# Side-chain swaps in a minibinder against a DUF4174 protein

The target is a DUF4174 domain-containing protein from Rhodobacterales.

Target sequence: MRRVFGILTFLALPMLGGTSLAAQEATEAEAAPAAATEPGAAAAPALPIVDSADVTLDDFLWVKRPIVVFADAAADPRFVEQMRFLESDIEELLLRDVVVMTDTDRKSGSALRKKLRPRGFMLALIDKDGEVKLRKPAPWTVREITRSIDKWPTRQQEIREQLGKE

Starting binder: SKEKHIEKTEKLLERKGKKKPKLYREFKKVLDRIAELESEEKLYRALKAFVRAFRDSLIRYEKDEGDIEYALEQIEKVERILDEE

This is the structural model for those sequences.
């Protein structure tokens, strides 16, 4: 088949690969708003973890709610338990625009450690406005975390806006 | 507080936009309008839309070699919030 190039007619379409990206962009935009209707029954999403060395908190300003988990080492039982808790109900975290940041190196000197100054294990909840709302020395379940977030004015406004659009 | 939210957003604009003067100027004008809002609910909506518009515009600005037409379109989305009753 030199002529297997009937396959290549097919390629004319990808010249507008931006078109497929635009279609992806459109479905991405639809998927993002439809995430309110996207059931947790879709394939279980991965925990949205970012390495604290790679980002700063202002990268998430007005977009995400950082949950920061500090420990002196990754083997700390409280760190292990906190990560287990977070993984038990990822959909509820995603509904609240949560991202998870971890720092298990007490010597890291990271910007997060300088700002939050943990001692041993610490869980910190940060709102979209960049304010640290909570610091805890012990693991919290997703239910405890979401109950706290749901009291925040930013979250209550999001709920009102979501209801108004339906 | 409102002042703190504006200050944090302005720092983001300065950090990401300092080498993109045309983009910085247009978004700074919008942020100054947002700073005049009295409604906290409208302020939150506007700041959320602002940051989305700004980040989308940063990505596109590099691709379009400094053309700000896309950014002006994104700014219109924020301005619609500002113009609401």
């Amino acid at each position: 088949m030199r002529r297997v190039f009937g396959i290549l007619t097919f390629l004319a379409l990808p010249m507008l690969g931006g078109t497929s990206l635009a279609a992806q962009e459109a479905t991405e935009a639809e998927a993002a708003p439809a995430a309110a209707t996207e059931p947790g029954a879709a394939a279980a999403p991965a925990l949205p973890i970012v390495d604290s060395a790679d980002v700063t908190l202002d990268d998430f300003l007005w977009v995400k709610r950082p949950i920061v988990v500090f420990a002196d080492a990754a083997a700390d039982p409280r760190f292990v338990e906190q990560m287990r808790f977070l993984e038990s109900d990822i959909e509820e975290l995603l509904l609240r625009d949560v991202v998870v940041m971890t720092d298990t190196d007490r010597k890291s000197g990271s910007a997060l450690r300088k700002k939050l100054r943990p001692r041993g294990f610490m869980l910190a909840l940060i709102d979209k406005d960049g304010e640290v709302k909570l610091r805890k020395p012990a693991p919290w379940t997703v239910r405890e975390i979401t109950r706290s977030i749901d009291k925040w004015p930013t979250r209550q406004q999001e709920i009102r806006e979501q209801l108004g659009k339906e | 507080s409102k002042e703190k939210h504006i200050e944090k957003t302005e720092k983001l604009l300065e950090r990401k936009g300092k080498k993109k003067p045309k983009l910085y100027r247009e978004f700074k004008k919008v942020l100054d309008r947002i700073a005049e809002l009295e409604s906290e609910e409208k302020l939150y909506r506007a700041l959320k839309a602002f940051v989305r518009a700004f980040r989308d515009s940063l990505i596109r600005y590099e691709k379009d070699e400094g053309d700000i037409e896309y950014a002006l379109e994104q700014i219109e989305k924020v301005e619609r919030i500002l113009d609401e009753e």

All structures and outcomes here come from computation rather than measurement.

## Step 1: K48M/R55N

On binder helix 3, K48 sits near the target's like-charged K128, and R55 hydrogen-bonds to the backbone of target D58 and D59. Is K48M/R55N a predicted improvement over the start?

Result: Yes, a large one, and both swaps are kept. M48 rests against target T154 and E158, while N55 only grazes target V63. Relief of charge repulsion plausibly helps, though neither swap is tested alone.

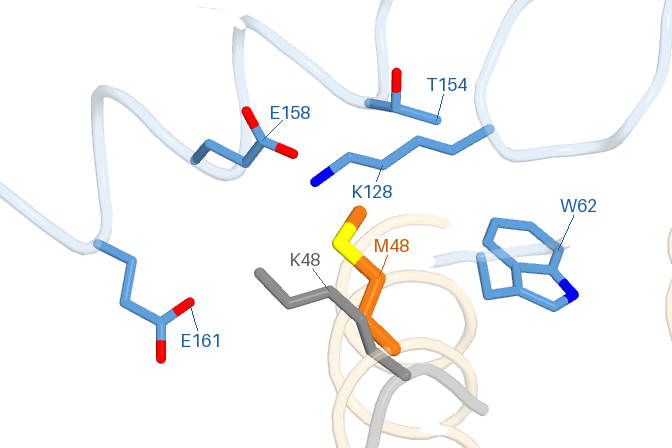
K48M, with the old side chain gray, the new one orange, and target W62, K128, T154, E158 and E161 blue. These views use one predicted model apiece and draw its polar contacts as dashes; the text counts only contacts that most of the models share.

## Step 2: R15K/E41D

R15 on binder helix 1 forms a salt bridge with target D58, as does E41 on helix 3 with target R160. Does R15K/E41D raise, lower or preserve predicted binding?

Result: It raises it, and both swaps carry forward. The bridges survive, and binder D41 and Y44 now touch target Q157. The shorter acid may let helix 3 settle more snugly.

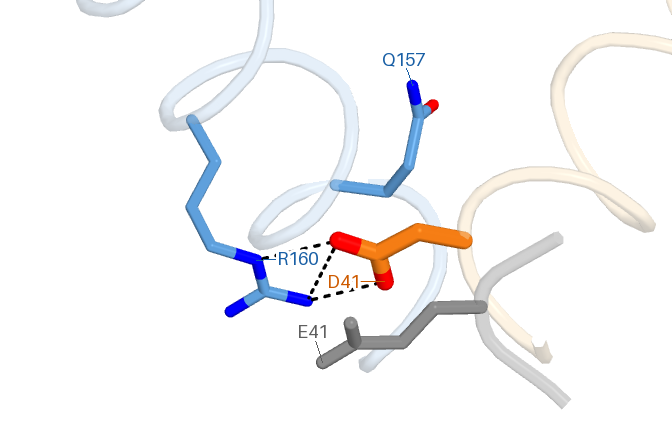
E41D beside target Q157 and R160.

## Step 3: H5F/L12N

On binder helix 1, H5 lies against target W62 and D129, and L12 against target L61. What would you expect H5F/L12N to do to binding?

Result: Probably weaken it greatly, so the pair is dropped. No reliable bound structure emerges to explain why. Polar asparagine may suit the target's leucine poorly, and phenylalanine offers its aspartate no polar partner.

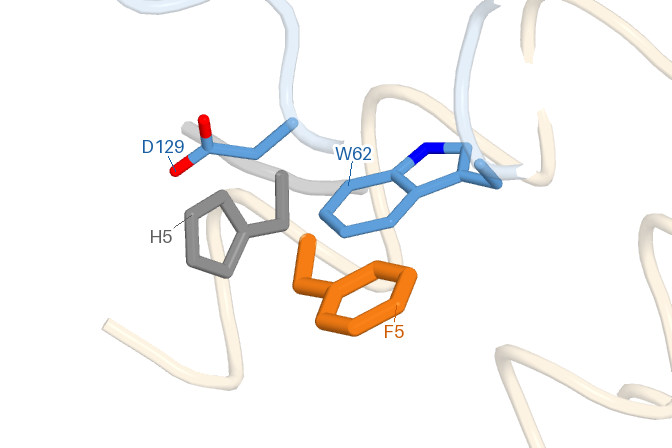
H5F beside target W62 and D129.

## Step 4: T9V/R45I

Binder T9, on helix 1, hydrogen-bonds to target W62. R45, on helix 3, lies along target Q157 and forms a salt bridge with E161. Which is predicted to bind more strongly, T9V/R45I or the best design so far?

Result: The best design so far, by a wide margin. V9 only brushes target L61 and W62, and I45 touches Q157 and E161 without a bridge. Losing the hydroxyl, the charge or both is the likely cost.

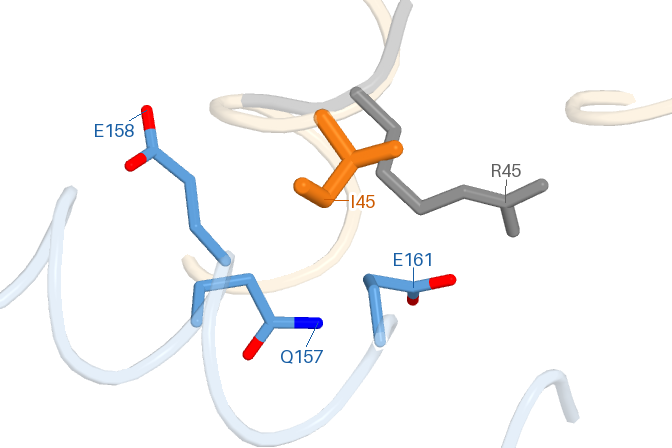
R45I with target Q157, E158 and E161.

## Step 5: K8R/D41E

K8 on binder helix 1 hydrogen-bonds to the target's D129 backbone and pairs with its E131. Binder D41 meets target Q157 and R160. How does K8R/D41E bind compared with the best design so far?

Result: It is predicted to bind far more weakly and is set aside. R8 keeps lysine's polar links but approaches the target's positive K115, while E41 trades the R160 bridge for a hydrogen bond to Q157. Either electrostatic change could hurt.

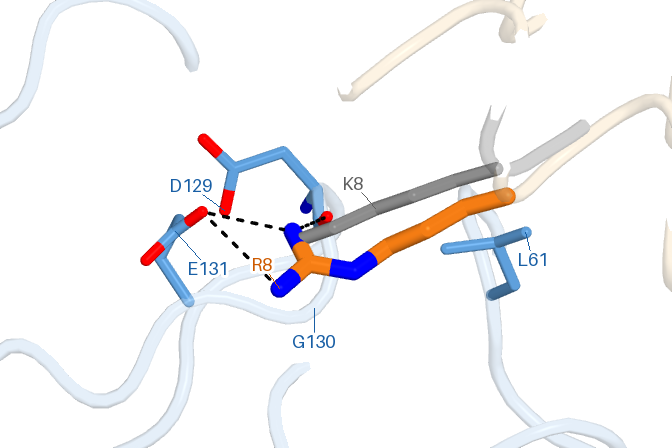
K8R among target L61, D129, G130 and E131.

## Step 6: H5M/M48F

Binder H5 touches target W62 and D129, and binder M48 now touches target W62, K128 and E158. Does H5M/M48F impair binding?

Result: Yes, predicted binding is severely impaired, and neither swap stays. M5 loses target D129, and F48 exchanges target E158 for T154. Histidine's polar ring or methionine's flexibility may be needed beside these acidic residues.

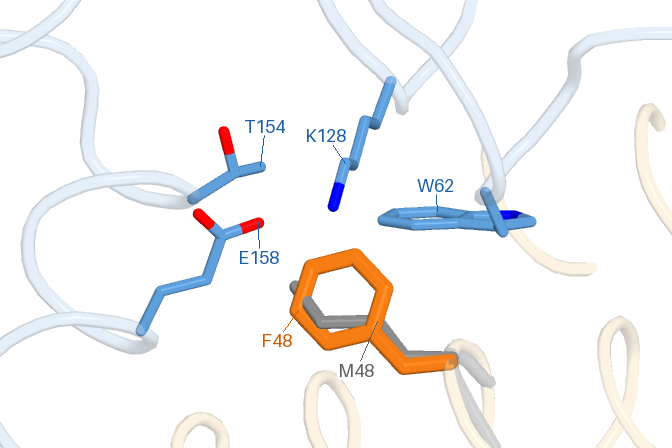
M48F with target W62, K128, T154 and E158, the old binder laid onto the new pose.

## Step 7: D41E

Binder D41 leans on target Q157 and pairs with target R160. Glutamate carries the same charge one carbon farther out. Is D41E a predicted improvement over the best design so far?

Result: No, it is a setback, so D41 stays. E41 still reaches R160, but it and binder Y44 lose Q157, and binder K15 loses its bridge to target D58. This lone swap suggests that length matters at position 41. Since step 5 fares worse still, K8R probably adds its own penalty there.

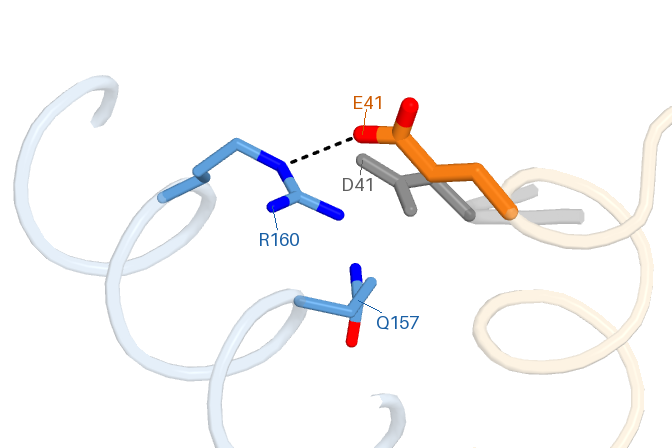
D41E beside target Q157 and R160.

## Step 8: T9W/Y44S

Binder T9 hydrogen-bonds to target W62, while Y44 on helix 3 nestles among target W62, P153, T154 and Q157. Does T9W/Y44S raise, lower or preserve predicted binding?

Result: It lowers it sharply and is discarded. The binder cannot be placed with confidence. Tryptophan may crowd the site at position 9, and serine removes a broad aromatic surface at 44.

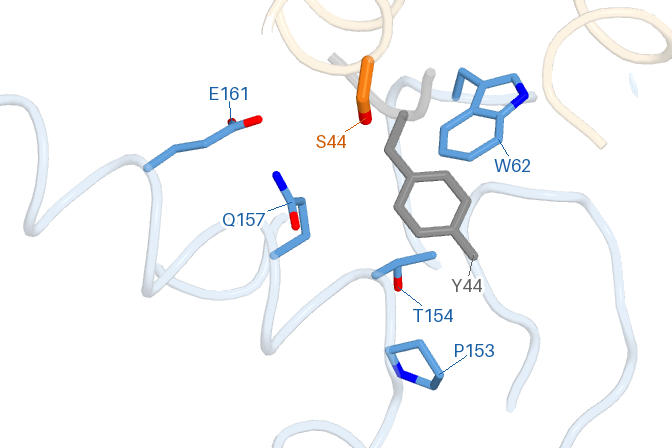
Y44S with target W62, P153, T154, Q157 and E161.

## Step 9: K8R/D41L

Binder K8 engages target D129 and E131, and binder D41 engages target Q157 and R160. What, if anything, should K8R/D41L do to binding?

Result: Probably weaken it greatly, so neither swap is kept. The modelled complex is too uncertain to yield contacts. Leucine cannot form the R160 bridge, however, and arginine at position 8 is already suspect.

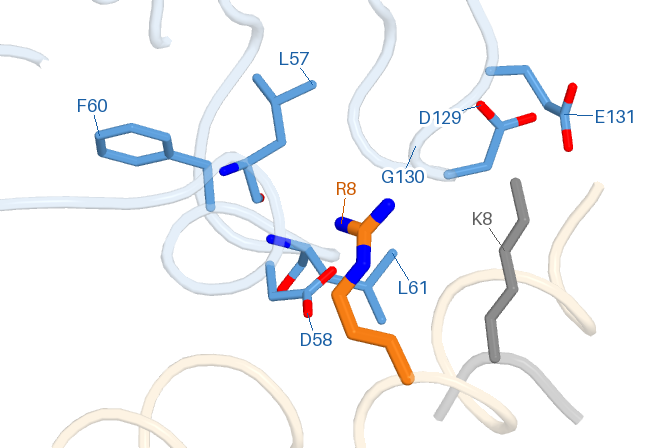
K8R laid onto the earlier design's pose, near target residues including L61, D129, G130 and E131.

## Step 10: K4Y

K4 on binder helix 1 forms a salt bridge with target E131. How does K4Y rank against the best design so far?

Result: The best design so far is predicted to bind much more strongly, and K4 remains. Y4 touches E131 and hydrogen-bonds to it, while binder K8 moves its hydrogen bond from the backbone of target D129 to that of G130. A neutral donor seems a poor substitute for a positive charge here.

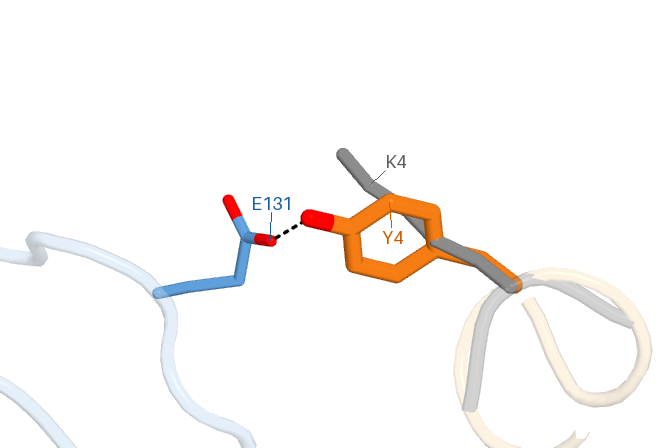
K4Y beside target E131.

## Step 11: K16E/N55D

K16 on binder helix 1 pairs with target D59, and binder N55 just skims target V63. How does K16E/N55D bind compared with the best design so far?

Result: Far more weakly in the prediction, so it is dropped. No dependable arrangement is found, but both swaps put negative charge near the target's D58 and D59, making repulsion a reasonable guess.

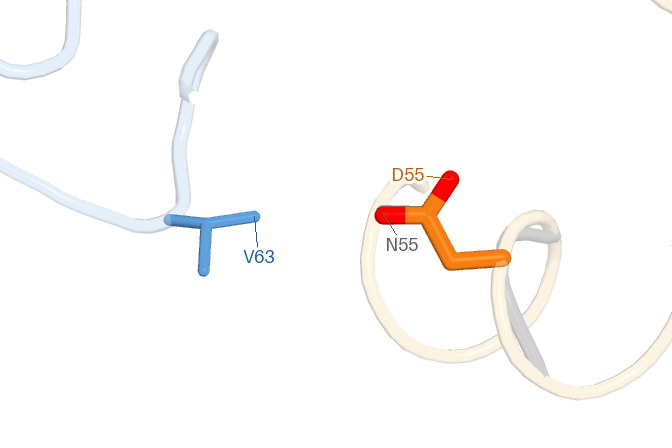
N55D laid onto the earlier design's pose, with target V63.

## Step 12: V51G

V51 on binder helix 3 rests against target W62, and glycine removes its side chain. Does V51G impair binding?

Result: No, it improves predicted binding and is carried forward. G51 makes only faint contact with target L61, W62 and V63. Binder M48 leaves W62 and gains target T154 and Q157, while binder D41 loses Q157. Glycine usually destabilizes a helix, but here the freed space may let neighboring side chains fit better.

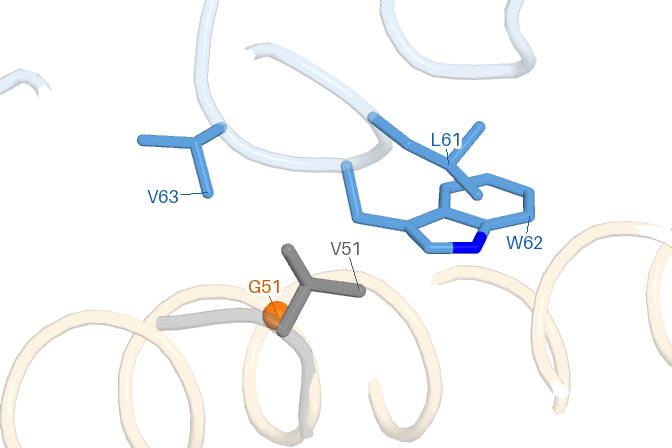
V51G with target L61, W62 and V63, the old binder laid onto the new pose.

## Step 13: I59V

I59 on binder helix 3 has no consistent contact with the target. Is I59V a predicted improvement over the best design so far?

Result: No, it is on par, and I59 is retained. Valine finds no lasting partner either, which probably explains why trimming the side chain matters so little.

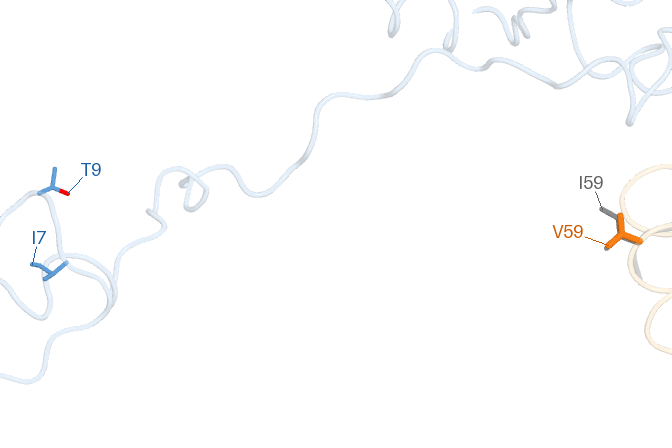
Binder swap I59V with the target's I7 and T9.

## Step 14: T9F/M48W

Binder T9 hydrogen-bonds to target W62, and binder M48 lies among target K128, T154, Q157 and E158. Does T9F/M48W raise, lower or preserve predicted binding?

Result: It lowers it greatly, and both swaps are rejected. There is no trustworthy complex to inspect. Phenylalanine cannot keep threonine's hydrogen bond, and either large ring may overfill its site.

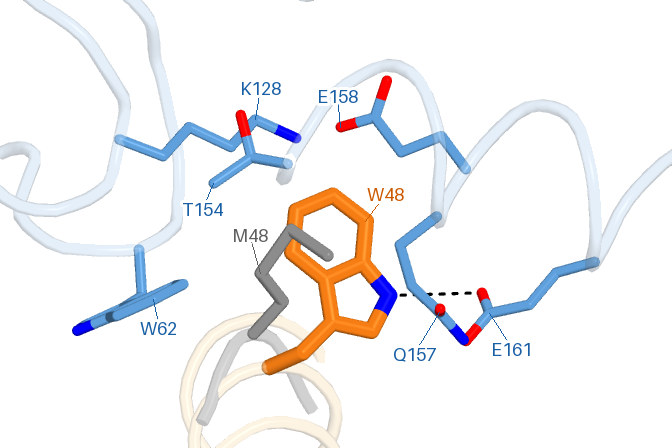
M48W among target W62, K128, T154, Q157, E158 and E161.

## Step 15: L58M/E62L

Neither L58 nor E62, both on binder helix 3, holds a stable contact with the target. What would you expect L58M/E62L to do to binding?

Result: Probably nothing, and the pair is not adopted. The binder shifts in the model, yet neither new side chain settles on the target. These positions appear to lie outside the working interface.

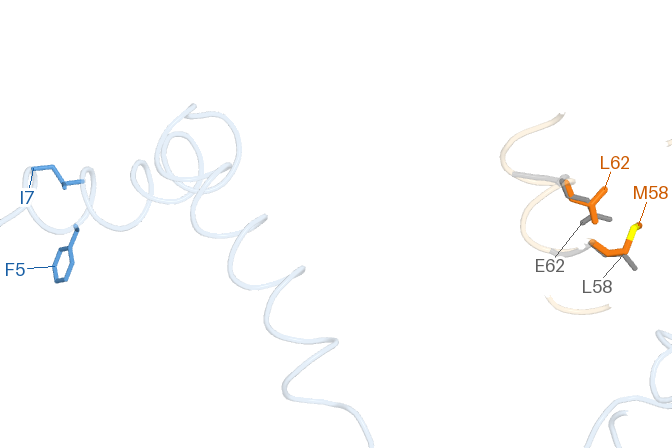
Binder swaps L58M/E62L with the target's F5 and I7.

## Step 16: L47Y/M48I

On binder helix 3, L47 touches target W62, and M48 spans target K128, T154, Q157 and E158. Which is predicted to bind more strongly, L47Y/M48I or the best design so far?

Result: The best design so far, which stays. Y47 keeps W62, but I48 loses T154 and Q157. Binder K15 trades its target D58 bridge for a hydrogen bond to T56, and binder R52 nears the like-charged K128. Branched isoleucine may lack methionine's reach, though tyrosine could share the blame.

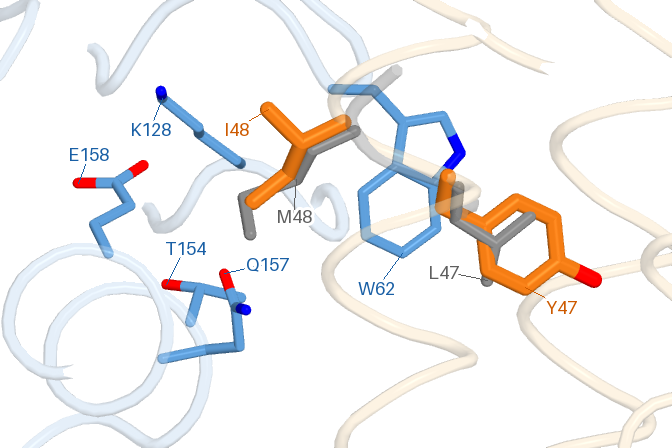
L47Y/M48I with target W62, K128, T154, Q157 and E158.

## Step 17: H5F/M48V

Binder H5 meets target W62 and D129, while binder M48 reaches target K128, T154, Q157 and E158. How does H5F/M48V bind compared with the best design so far?

Result: It is predicted to bind far more weakly and is not kept. F5 retains histidine's neighbors, but V48 merely grazes W62. The binder shifts, and its D41 loses target R160. Lost packing at position 48 is a plausible cause, although H5F also features in the large loss of step 3.

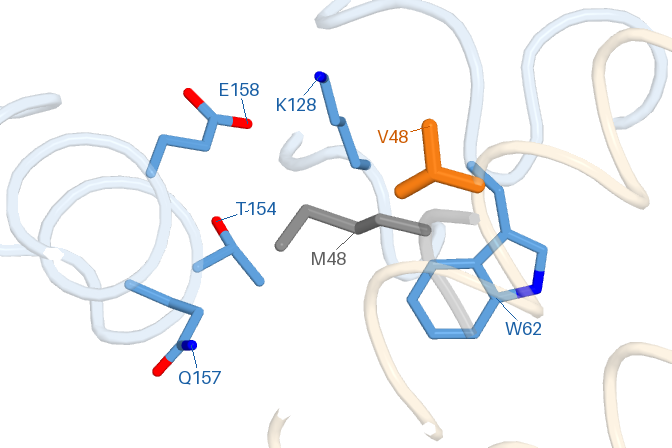
M48V with target W62, K128, T154, Q157 and E158.

## Step 18: N55V

In the best design so far, N55 on binder helix 3 has no persistent target contact. Does N55V impair binding?

Result: No, predicted binding is left intact, but with no gain N55 stays. V55 brushes target V63, apparently too lightly to matter.

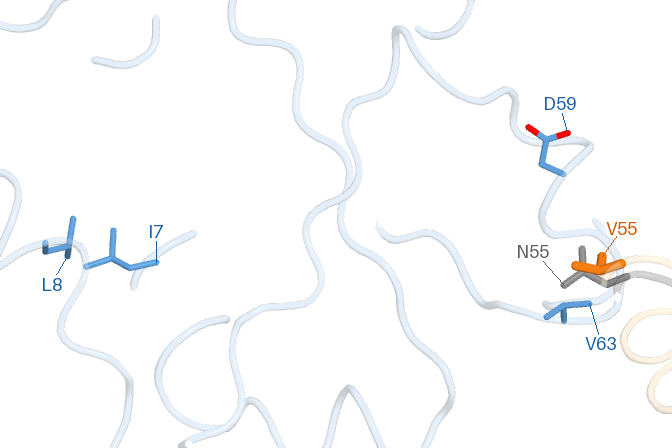
N55V with the target's I7, L8, D59 and V63.

## What this target wants from a binder

The best design overall comes from step 12 and carries R15K/E41D/M48 in place of K48, together with V51G/R55N. Its interface is modelled with confidence, and it is predicted to bind far better than the start.

Final binder: SKEKHIEKTEKLLEKKGKKKPKLYREFKKVLDRIAELESEDKLYRALMAFGRAFNDSLIRYEKDEGDIEYALEQIEKVERILDEE

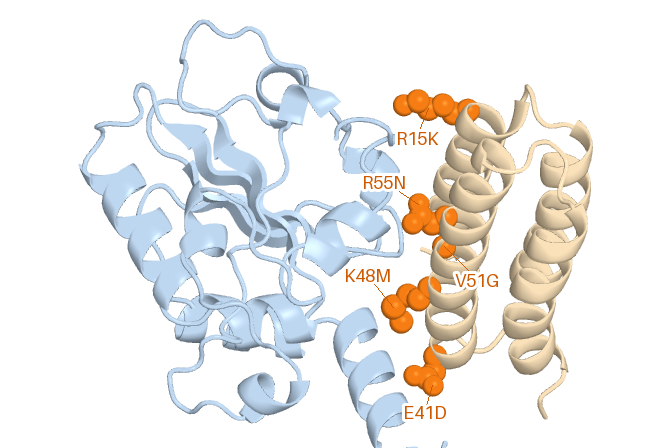
The final complex, with the target pale blue, the binder pale orange and side chains that differ from the start as orange spheres.

The predictions favor a binder whose helices 1 and 3 surround target W62. Binder H5, Y44 and L47 supply ring and aliphatic surfaces, T9 supplies a small hydrogen-bonding side chain, and glycine at 51 leaves room. Nearby, binder L12 covers target L61, and a long, flexible, uncharged methionine at 48 fits between target K128 and the target helix bearing T154, Q157 and E158.

Around this center they favor complementary charges: lysines at binder positions 4 and 8 for target E131, lysines at 15 and 16 for target D58 and D59, arginine at 45 for target E161, and a short aspartate at 41 for target R160.

Single swaps argue against tyrosine at binder position 4 and glutamate at 41. Paired swaps, where blame is less certain, argue against arginine at 8, acids at 16 and 55, aromatic or branched residues at 48, and the replacements tried for H5, T9, L12, Y44 and R45. Binder positions 58, 59 and 62 tolerate the swaps tried, as 55 tolerates valine, with no predicted gain.